# Designing a minibinder for a MarR family transcriptional regulator

Target, a MarR family transcriptional regulator: MKNRRQGGFLIAKIHQLAGRIFSRKLKKYEIADINPAQGRILFVLWENDGISIQELAVKTSLGKSTLTSMLDRLEETGHLTRVPSSDDRRKILIKLTEKDRALRNQYARVSEDMTELFYSGFSAAEIDMFEGFLQRILGNLQGFETKEQACRLDSDK

Starting binder: QPSRRSIRIRLQLAGWLKSPFTDKARREIARATDPAERARLERELESLIRFFDRAIEEYERRLR

Computed backbone of the complex, before any changes:
């Protein structure tokens, strides 16, 4: 019987390696130079093309000054344009360019390629079992945090 | 009105993007020398983590 379990180490190693491979795939397709703030903005717009700056600020949780700076940069690099709303000309809408729609499709393709690599050689049943085990571990850890918070609140009088 | 396939694709993409984006943000924090700038970057990392976690949870809910 094994006295030592390596699941935590393997999870950490898989996380780091998968992230590195995914980034390398993005670089190979020349789509890697999106910083975290730009990525958040584009990710929201890929679902919500044509929304206002105010709606985008809410959905991204970015401050207006930070958002405006990032939109300037994304517009300069050809990802989006800002246009007045036909319904309310004081309202500025953010519209994705054709260049950025191609980018979205490339990210989706790399994501599908990565998932295929990750589960290469696995059956559907094996994948379901593996993800079920991961969810059980996650539940154990979340349950501990919930109980710890409840105990702390009860001891606060 | 996105299709279930479209929601699955977005969920899958969010799952893969979270790691490299948060790792990039952590590297920016590690390089920051000004304590006020570092504190600001740390708050932005927390916001980024919450953003991806909420997106993943929402897409999972819609696929039930």
């Amino acid at each position: 019987m094994k006295n030592r379990r390596q699941g935590g180490f393997l999870i950490a190693k898989i996380h780091q390696l998968a992230g590195r491979i995914f980034s390398r795939k993005l670089k190979k397709y020349e789509i890697a130079d999106i910083n975290p703030a730009q990525g958040r903005i584009l990710f929201v717009l890929w679902e919500n093309d044509g929304i206002s700056i105010q709606e985008l600020a809410v959905k991204t949780s970015l401050g207006k000054s930070t958002l405006t700076s990032m939109l300037d940069r994304l517009e300069e690099t050809g990802h989006l344009t800002r246009v007045p709303s036909s319904d309310d000309r004081r309202k500025i809408l953010i519209k994705l360019t054709e260049k950025d729609r191609a980018l979205r499709n490339q990210y989706a393709r790399v994501s599908e390629d990565m998932t295929e690599l990750f589960y290469s050689g696995f059956s559907a049943a094996e994948i379901d079992m593996f993800e079920g085990f991961l969810q059980r571990i996650l539940g154990n850890l979340q349950g501990f945090e919930t109980k710890e918070q409840a105990c702390r609140l009860d001891s606060d009088k | 009105q996105p299709s279930r396939r479209s929601i699955r694709i977005r969920l899958q993409l969010a799952g893969w993007l979270k790691s490299p984006f948060t790792d990039k943000a952590r590297r920016e924090i590690a390089r920051a020398t000004d304590p006020a700038e570092r504190a600001r970057l740390e708050r932005e990392l927390e916001s980024l983590i919450r953003f991806f976690d909420r997106a993943i949870e929402e897409y999972e809910r819609r696929l039930r």

All structures and binding outcomes described here come from computer prediction, not from measurement.

## Design 1: Lys24→Gln

Q: How does Lys24→Gln, in the binder's first helix, compare with the starting design?

A: It is predicted to be advantageous and becomes the incumbent, the best design so far. Both side chains rest against target Pro36, and binder Leu17 loses contact with target Phe43. The contacts do not explain the gain.

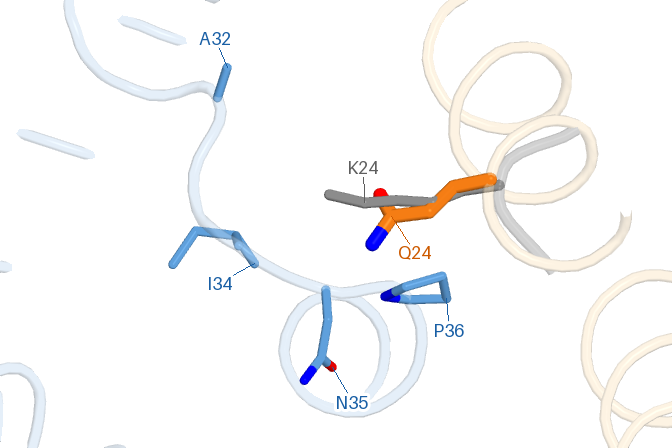
Lys24→Gln beside target Ile34, Asn35 and Pro36, with the old side chain gray, the new one orange and target residues blue. Only one of the repeated predictions is pictured each time, with dashes for its possible hydrogen bonds; only those that persist from model to model count as bonds in the text.

## Design 2: Leu17→Lys, Phe51→Lys, Ala55→Gln

Q: What follows from Leu17→Lys in the first helix with Phe51→Lys and Ala55→Gln in the second?

A: The combination is predicted to be severely damaging, with no reliable binding arrangement. In the incumbent, Leu17 contacts target Phe22 and Tyr107, Phe51 lies against target Arg40, Phe43, Val44 and Thr60, and Ala55 only grazes Phe43. Charged lysines probably suit these largely nonpolar surfaces poorly, though no mutation is isolated.

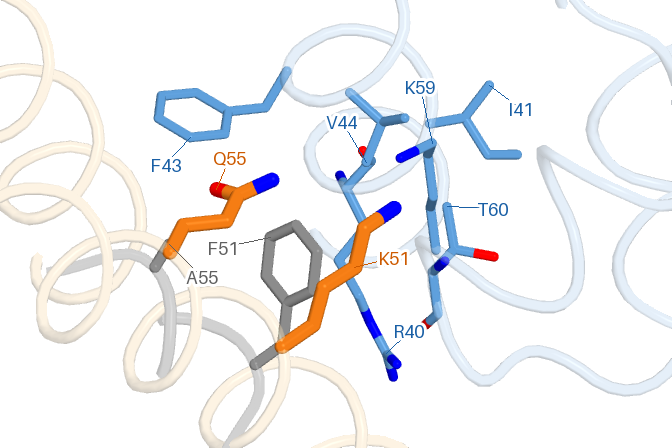
Phe51→Lys and Ala55→Gln, overlaid on the earlier pose, near target Arg40, Phe43, Val44 and Thr60.

## Design 3: Ser19→Thr

Q: Does Ser19→Thr in the first helix matter?

A: It is predicted to be tolerated, and the incumbent stays. Serine brushes target His15 and Gly19, while threonine, larger by a methyl group, settles against His15. That extra contact brings no evident benefit.

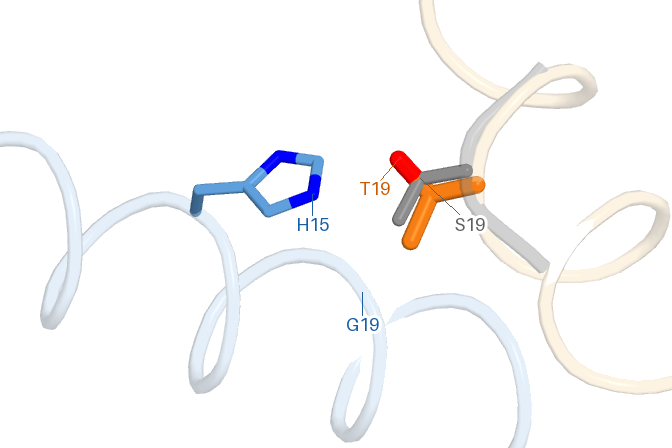
Ser19→Thr with target His15 and Gly19.

## Design 4: Arg62→Lys

Q: What is the effect of Arg62→Lys, near the end of the second helix?

A: This mutation is predicted to be damaging and is dropped. Arginine forms a salt bridge with target Glu47, whereas lysine makes no lasting target contact. The charge is the same, so arginine's longer reach and broad guanidinium group probably matter.

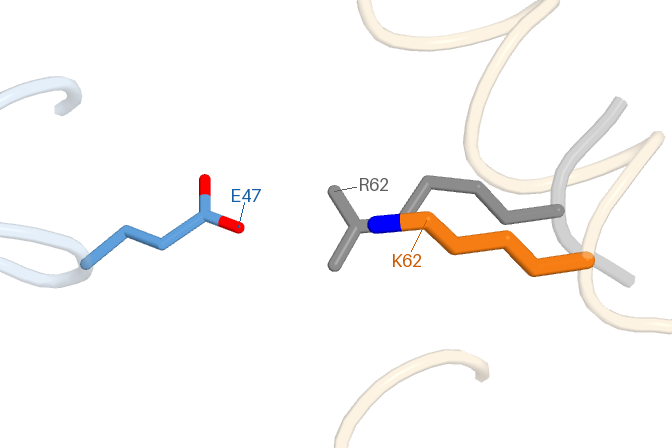
Arg62→Lys with target Glu47.

## Design 5: Pro20→Tyr, Glu44→Met

Q: How does the binder fare with Pro20→Tyr in the first helix and Glu44→Met in the second?

A: The pair is predicted to be advantageous and becomes the incumbent. Proline contacts only target Phe22; tyrosine covers Phe22, Ser23 and Leu26 and hydrogen-bonds to target Asp33. Like the glutamate before it, Met44 only skims target Arg40. Binder Phe21 also gains contact with target Ile34.

Tyrosine's wider coverage is a plausible cause, and removing proline may steady the helix, but the two mutations are not tested separately.

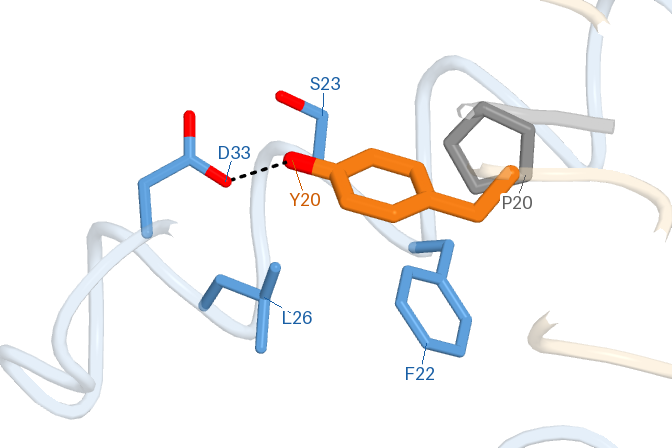
Pro20→Tyr with target Phe22, Ser23, Leu26 and Asp33.

## Design 6: Gln12→Glu

Q: What happens with Gln12→Glu in the first helix?

A: The substitution is predicted to be damaging, so Gln12 stays. Glutamate still lies against target Thr115 but loses the hydrogen bonds to Thr115 and Ser111. Binder Leu13 also loses its backbone bond to Ser111. Glutamine's amide can donate hydrogen bonds and a charged carboxylate cannot, which may explain why this network unravels.

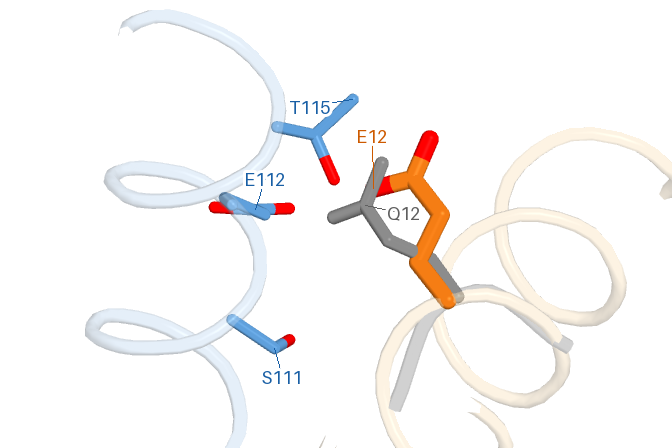
Gln12→Glu with target Ser111, Glu112 and Thr115.

## Design 7: Ser47→Gly

Q: What does Ser47→Gly do in the second helix?

A: It is predicted to be highly damaging and is discarded. Serine hydrogen-bonds to target Arg40, which glycine hardly reaches. Binder Leu48 moves against Arg40, and binder Tyr20 loses its bond to target Asp33. Taking a polar partner from Arg40 without supplying another is a likely cause.

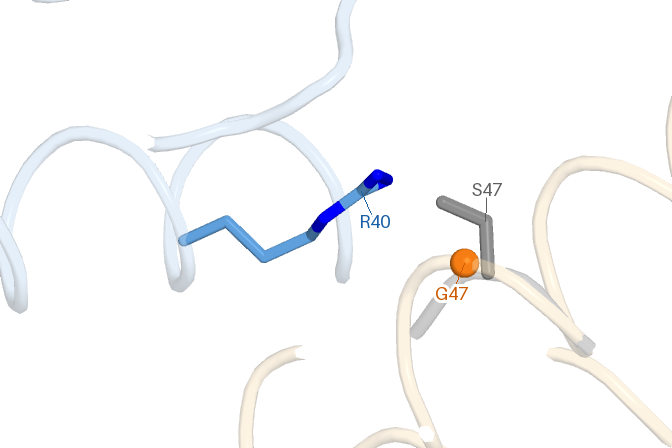
Ser47→Gly with target Arg40.

## Design 8: Ile7→Leu, Arg10→His

Q: How do Ile7→Leu and Arg10→His, both in the first helix, compare with the incumbent?

A: Together they are predicted to be damaging, and neither is kept. Position 7 makes no lasting target contact either way. Histidine retains arginine's contact with target Glu47 but not its salt bridge, and binder Gln12 and Leu13 lose their backbone bonds to target Ser111. These losses may contribute, although the pair leaves the cause uncertain.

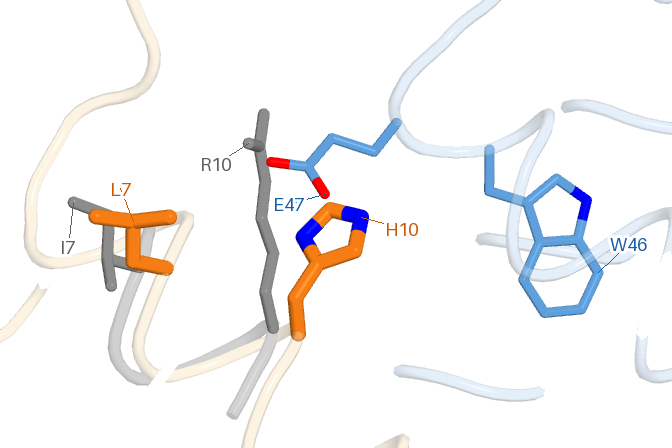
Arg10→His and Ile7→Leu with target Trp46 and Glu47.

## Design 9: Leu48→Lys

Q: What comes of Leu48→Lys in the second helix?

A: The change is predicted to be severely damaging, and the incumbent stands. Leucine only grazes target Pro36 and Arg40, but lysine places a positive charge close to that arginine. Repulsion is the likely problem, suggesting that even a lightly engaged position must suit the charge opposite it.

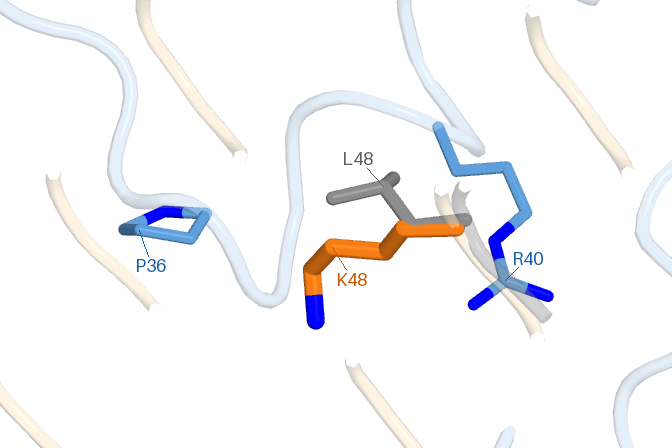
Leu48→Lys with target Pro36 and Arg40.

## Design 10: Ser6→Glu, Arg10→His, Gln12→Glu

Q: What results from combining Ser6→Glu, Arg10→His and Gln12→Glu in the first helix?

A: This set is predicted to be very damaging and is not adopted. The binder shifts on the target: position 10 leaves target Glu47 for His15, and position 12 gives up its bonds to target Ser111 and Thr115, merely brushing Ser23. Position 6 has no stable contact before or after. Losing both polar attachments may let the helix slide.

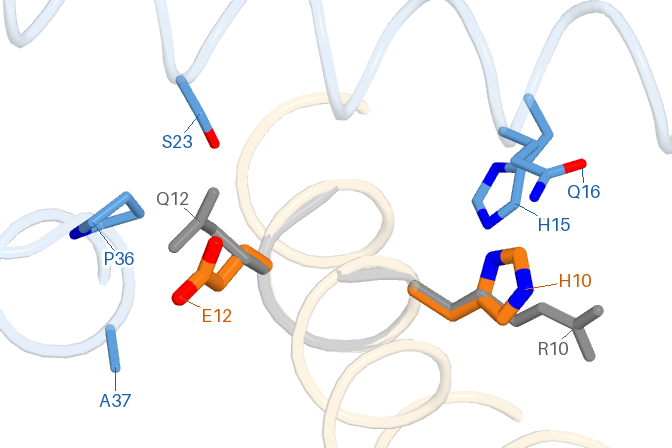
Gln12→Glu and Arg10→His, with the old binder overlaid on the new pose, near target His15, Gln16, Ser23, Pro36 and Ala37.

## Design 11: Ile9→Leu, Leu13→Glu, Leu48→Arg

Q: How do Ile9→Leu and Leu13→Glu in the first helix fare alongside Leu48→Arg in the second?

A: They are predicted to be severely damaging, and no dependable complex emerges. The incumbent's Ile9 only skims target Glu112, but its Leu13 nestles among target Trp46, Tyr107, Ala108 and Ser111. Glutamate would bury a charge there, while Arg48 could repel target Arg40 as lysine appears to. Either could contribute.

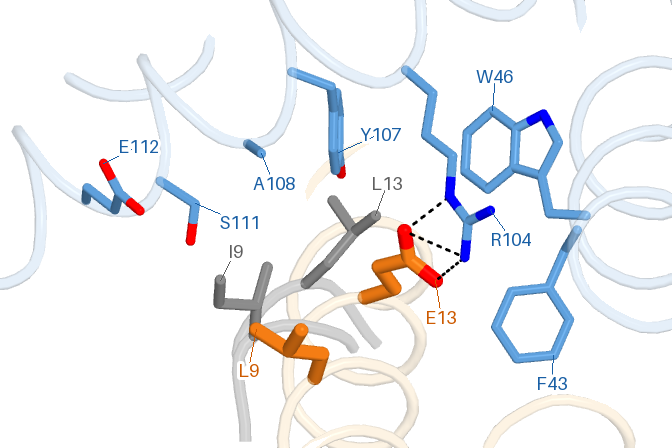
Leu13→Glu and Ile9→Leu near target Phe43, Trp46, Tyr107, Ser111 and Glu112.

## Design 12: Pro2→Met, Ser47→Gly, Leu48→Thr

Q: What happens when Pro2→Met, in the binder's opening loop, joins Ser47→Gly and Leu48→Thr?

A: The trio is predicted to be advantageous and becomes the incumbent. Met2 reaches target Glu47, where proline has no lasting contact. Gly47 again gives up the hydrogen bond to target Arg40, but Thr48 now supplies one in place of leucine's glancing touch. Binder Leu13 gains contact with target Phe43, while binder Tyr20 loses its bond to target Asp33.

Since Ser47→Gly alone is predicted to be highly damaging, the comparison suggests that Arg40 needs a partner and either position can provide it. Met2 may also help.

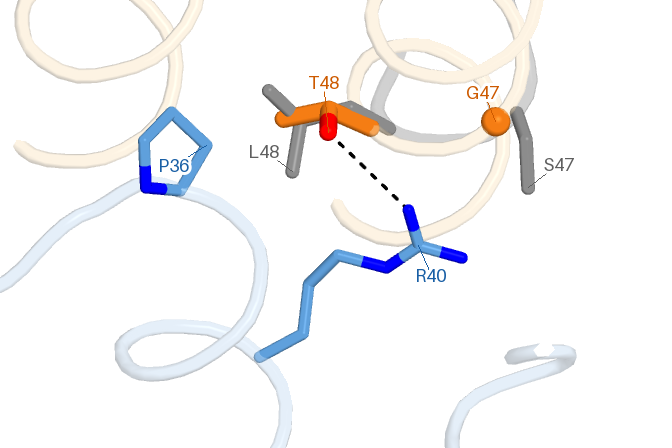
Leu48→Thr and Ser47→Gly with target Pro36 and Arg40.

## Design 13: Arg10→Glu

Q: What is the effect of reversing the charge with Arg10→Glu?

A: The reversal is predicted to be severely damaging, leaving no trustworthy binding arrangement. In the incumbent, Arg10 now only brushes target Phe43, Trp46 and Glu47, without a salt bridge. A glutamate here would still be near Glu47 and probably repel it. Arg10 stays.

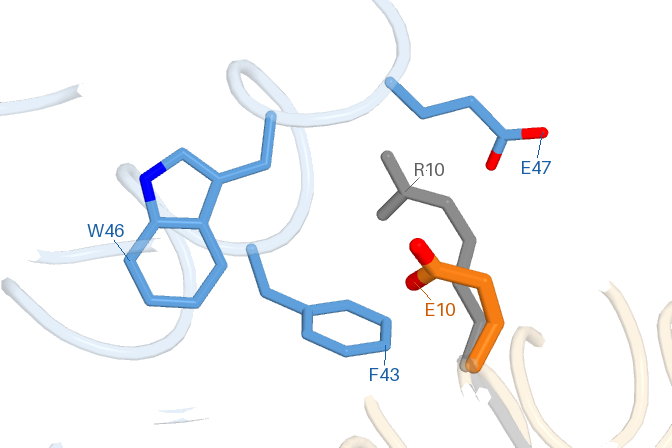
Arg10→Glu, overlaid on the earlier pose, with target Phe43, Trp46 and Glu47.

## Design 14: Gln12→Glu, Ser19→Ile

Q: How does the first helix respond to Gln12→Glu with Ser19→Ile?

A: The pair is predicted to be highly damaging, with no reliable placement on the target, and is dropped. The incumbent's Gln12 hydrogen-bonds to target Ser111 and Thr115, whereas Ser19 scarcely meets target His15. Glutamate is the stronger suspect, given its predicted cost in design 6.

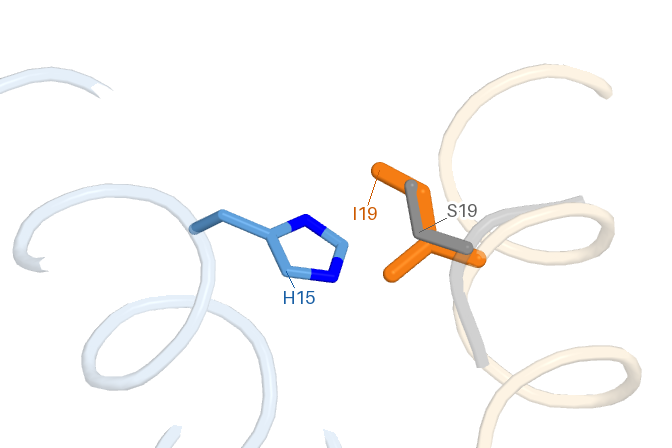
Ser19→Ile, overlaid on the earlier pose, with target His15.

## Design 15: Leu13→His, Gln24→His

Q: What follows from Leu13→His and Gln24→His in the first helix?

A: These mutations are predicted to be very damaging, so the incumbent remains. His13 keeps contact with target Tyr107 and Ser111 but loses leucine's contacts with Phe43 and Trp46. His24 adds target Asn35 to the existing Pro36 contact. Binder Trp16 also loses its hydrogen bond to target Thr115 and its contact with Phe118. A polar ring probably fits leucine's aromatic surroundings poorly, though His24 may share responsibility.

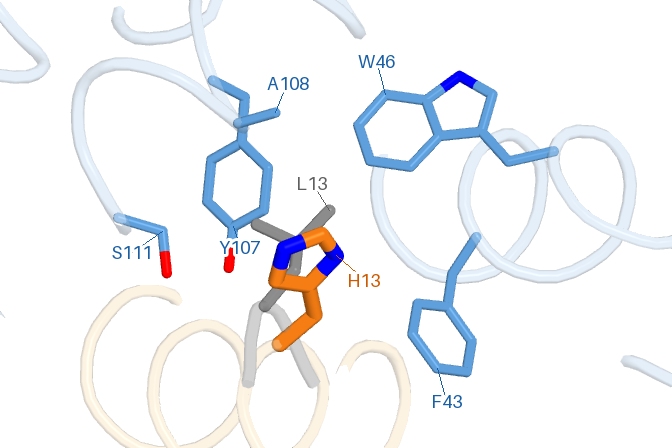
Leu13→His with target Phe43, Trp46, Tyr107, Ala108 and Ser111.

## Design 16: Arg10→His

Q: What does Arg10→His do on its own?

A: It is predicted to be damaging and is not kept. Both residues only graze target Phe43, Trp46 and Glu47, so the local contacts offer little explanation. Elsewhere, binder Leu13, Trp16 and Gln24 lose contact with target Phe43, Phe118 and Pro36 respectively, hinting that histidine subtly unsettles the helix's fit.

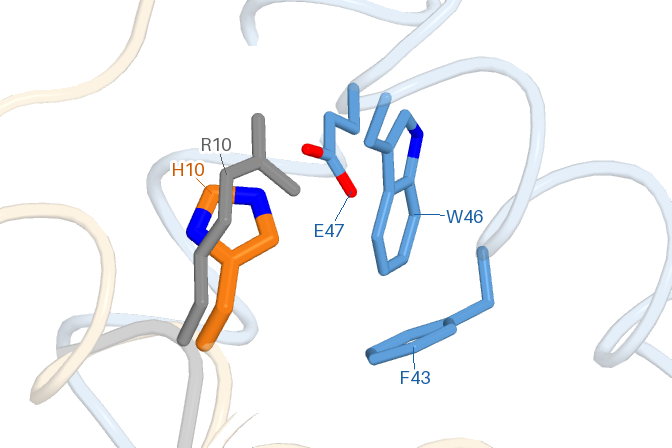
Arg10→His with target Phe43, Trp46 and Glu47.

## Design 17: Gln12→Tyr, Ala14→Ile, Arg54→Asn

Q: How do Gln12→Tyr and Ala14→Ile in the first helix perform with Arg54→Asn in the second?

A: The combination is predicted to be severely damaging and is set aside. Tyr12 still touches target Thr115 but lacks glutamine's hydrogen bonds, and Asn54 loses arginine's bond to target Ser61. Ile14 contacts target Phe43 as alanine does, while binder Leu13 loses that contact. Missing hydrogen bonds and crowding at Phe43 are both plausible causes.

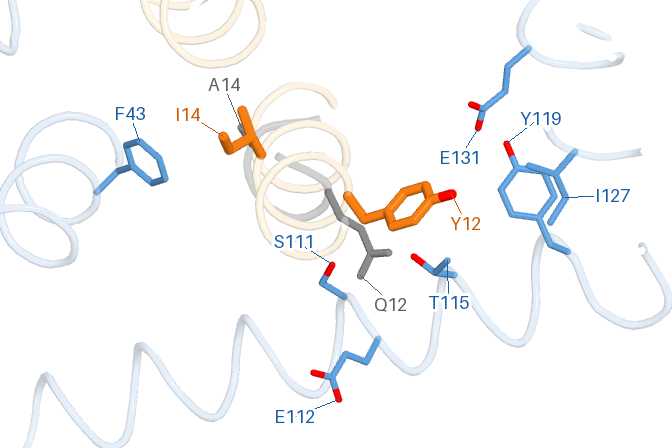
Gln12→Tyr and Ala14→Ile near target Phe43, Ser111, Glu112 and Thr115.

## Design 18: Ser19→Ile

Q: What is the effect of Ser19→Ile alone?

A: It is predicted to be tolerated, without displacing the incumbent. Isoleucine rests against target His15 and Ala18, where serine only brushes His15, but binder Asp23 loses its hydrogen bond to His15. Gains and losses may cancel. The result also points to Gln12→Glu as the main liability in design 14.

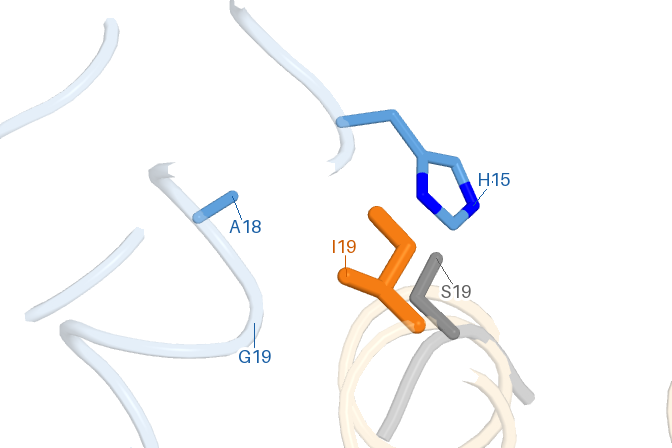
Ser19→Ile with target His15, Ala18 and Gly19.

## Design 19: Arg10→Met

Q: How does Arg10→Met compare with the incumbent?

A: Methionine is predicted to be tolerated, and the incumbent is retained. It lies against target Phe43, replacing arginine's light touches on Phe43, Trp46 and Glu47. Positive charge therefore seems dispensable here. Taken with the histidine and glutamate results, this suggests a preference for a long, flexible side chain that is not acidic.

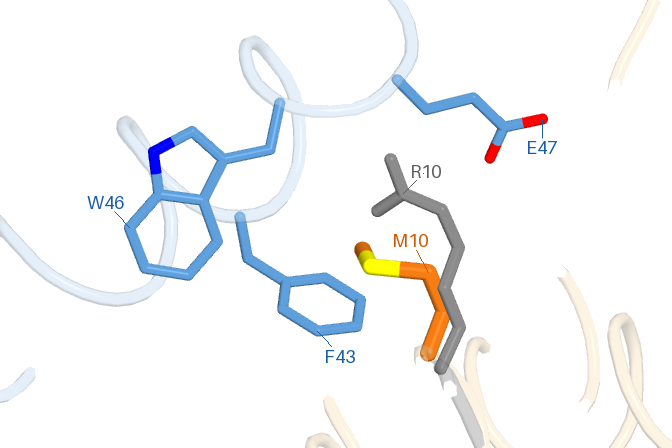
Arg10→Met with target Phe43, Trp46 and Glu47.

## The best design

Design 12 is the best overall, with a confidently modelled interface and a large predicted advantage over the start. It carries Pro2→Met, Pro20→Tyr, Lys24→Gln, Glu44→Met, Ser47→Gly and Leu48→Thr.

Final sequence: QMSRRSIRIRLQLAGWLKSYFTDQARREIARATDPAERARLERMLEGTIRFFDRAIEEYERRLR

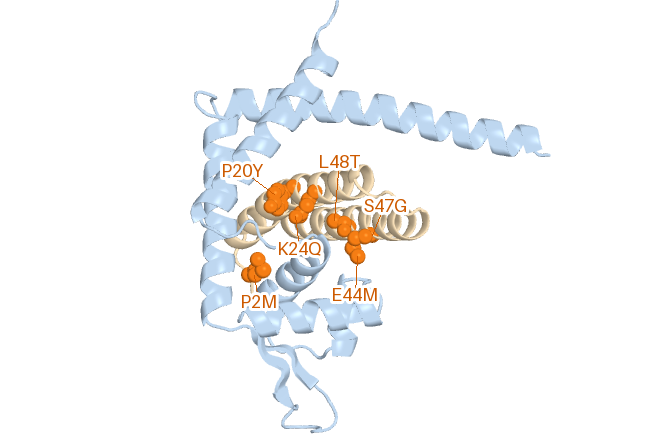
The whole final complex, with the target pale blue, the binder pale orange and side chains that differ from the start shown as orange spheres.

## What this target wants from a binder

The predictions favor hydrophobic side chains over the target's aromatic surface. Binder Leu13, Leu17 and Phe51 gather around target Phe43, with small Ala14 alongside, while binder Trp16 and Tyr20 cover target Phe22 and its neighbors. Support for these comes from modelled contacts and combined mutations, since none is changed alone.

They also favor specific polar partners: binder Gln12 for target Ser111 and Thr115, binder Arg62 for target Glu47, and a hydroxyl at binder position 47 or 48 for target Arg40. Neutral glutamine is preferred to lysine at binder position 24. There is more freedom at binder position 19, which accepts serine, threonine or isoleucine, and at position 10, which accepts arginine or methionine.

On the binder, the predictions argue against positive charge at 48, glutamate at 10 or 12, histidine at 10 and lysine at 62. They also discourage leaving target Arg40 without a hydrogen-bond partner and, less directly, placing charged or polar residues at binder positions 13, 17 and 51.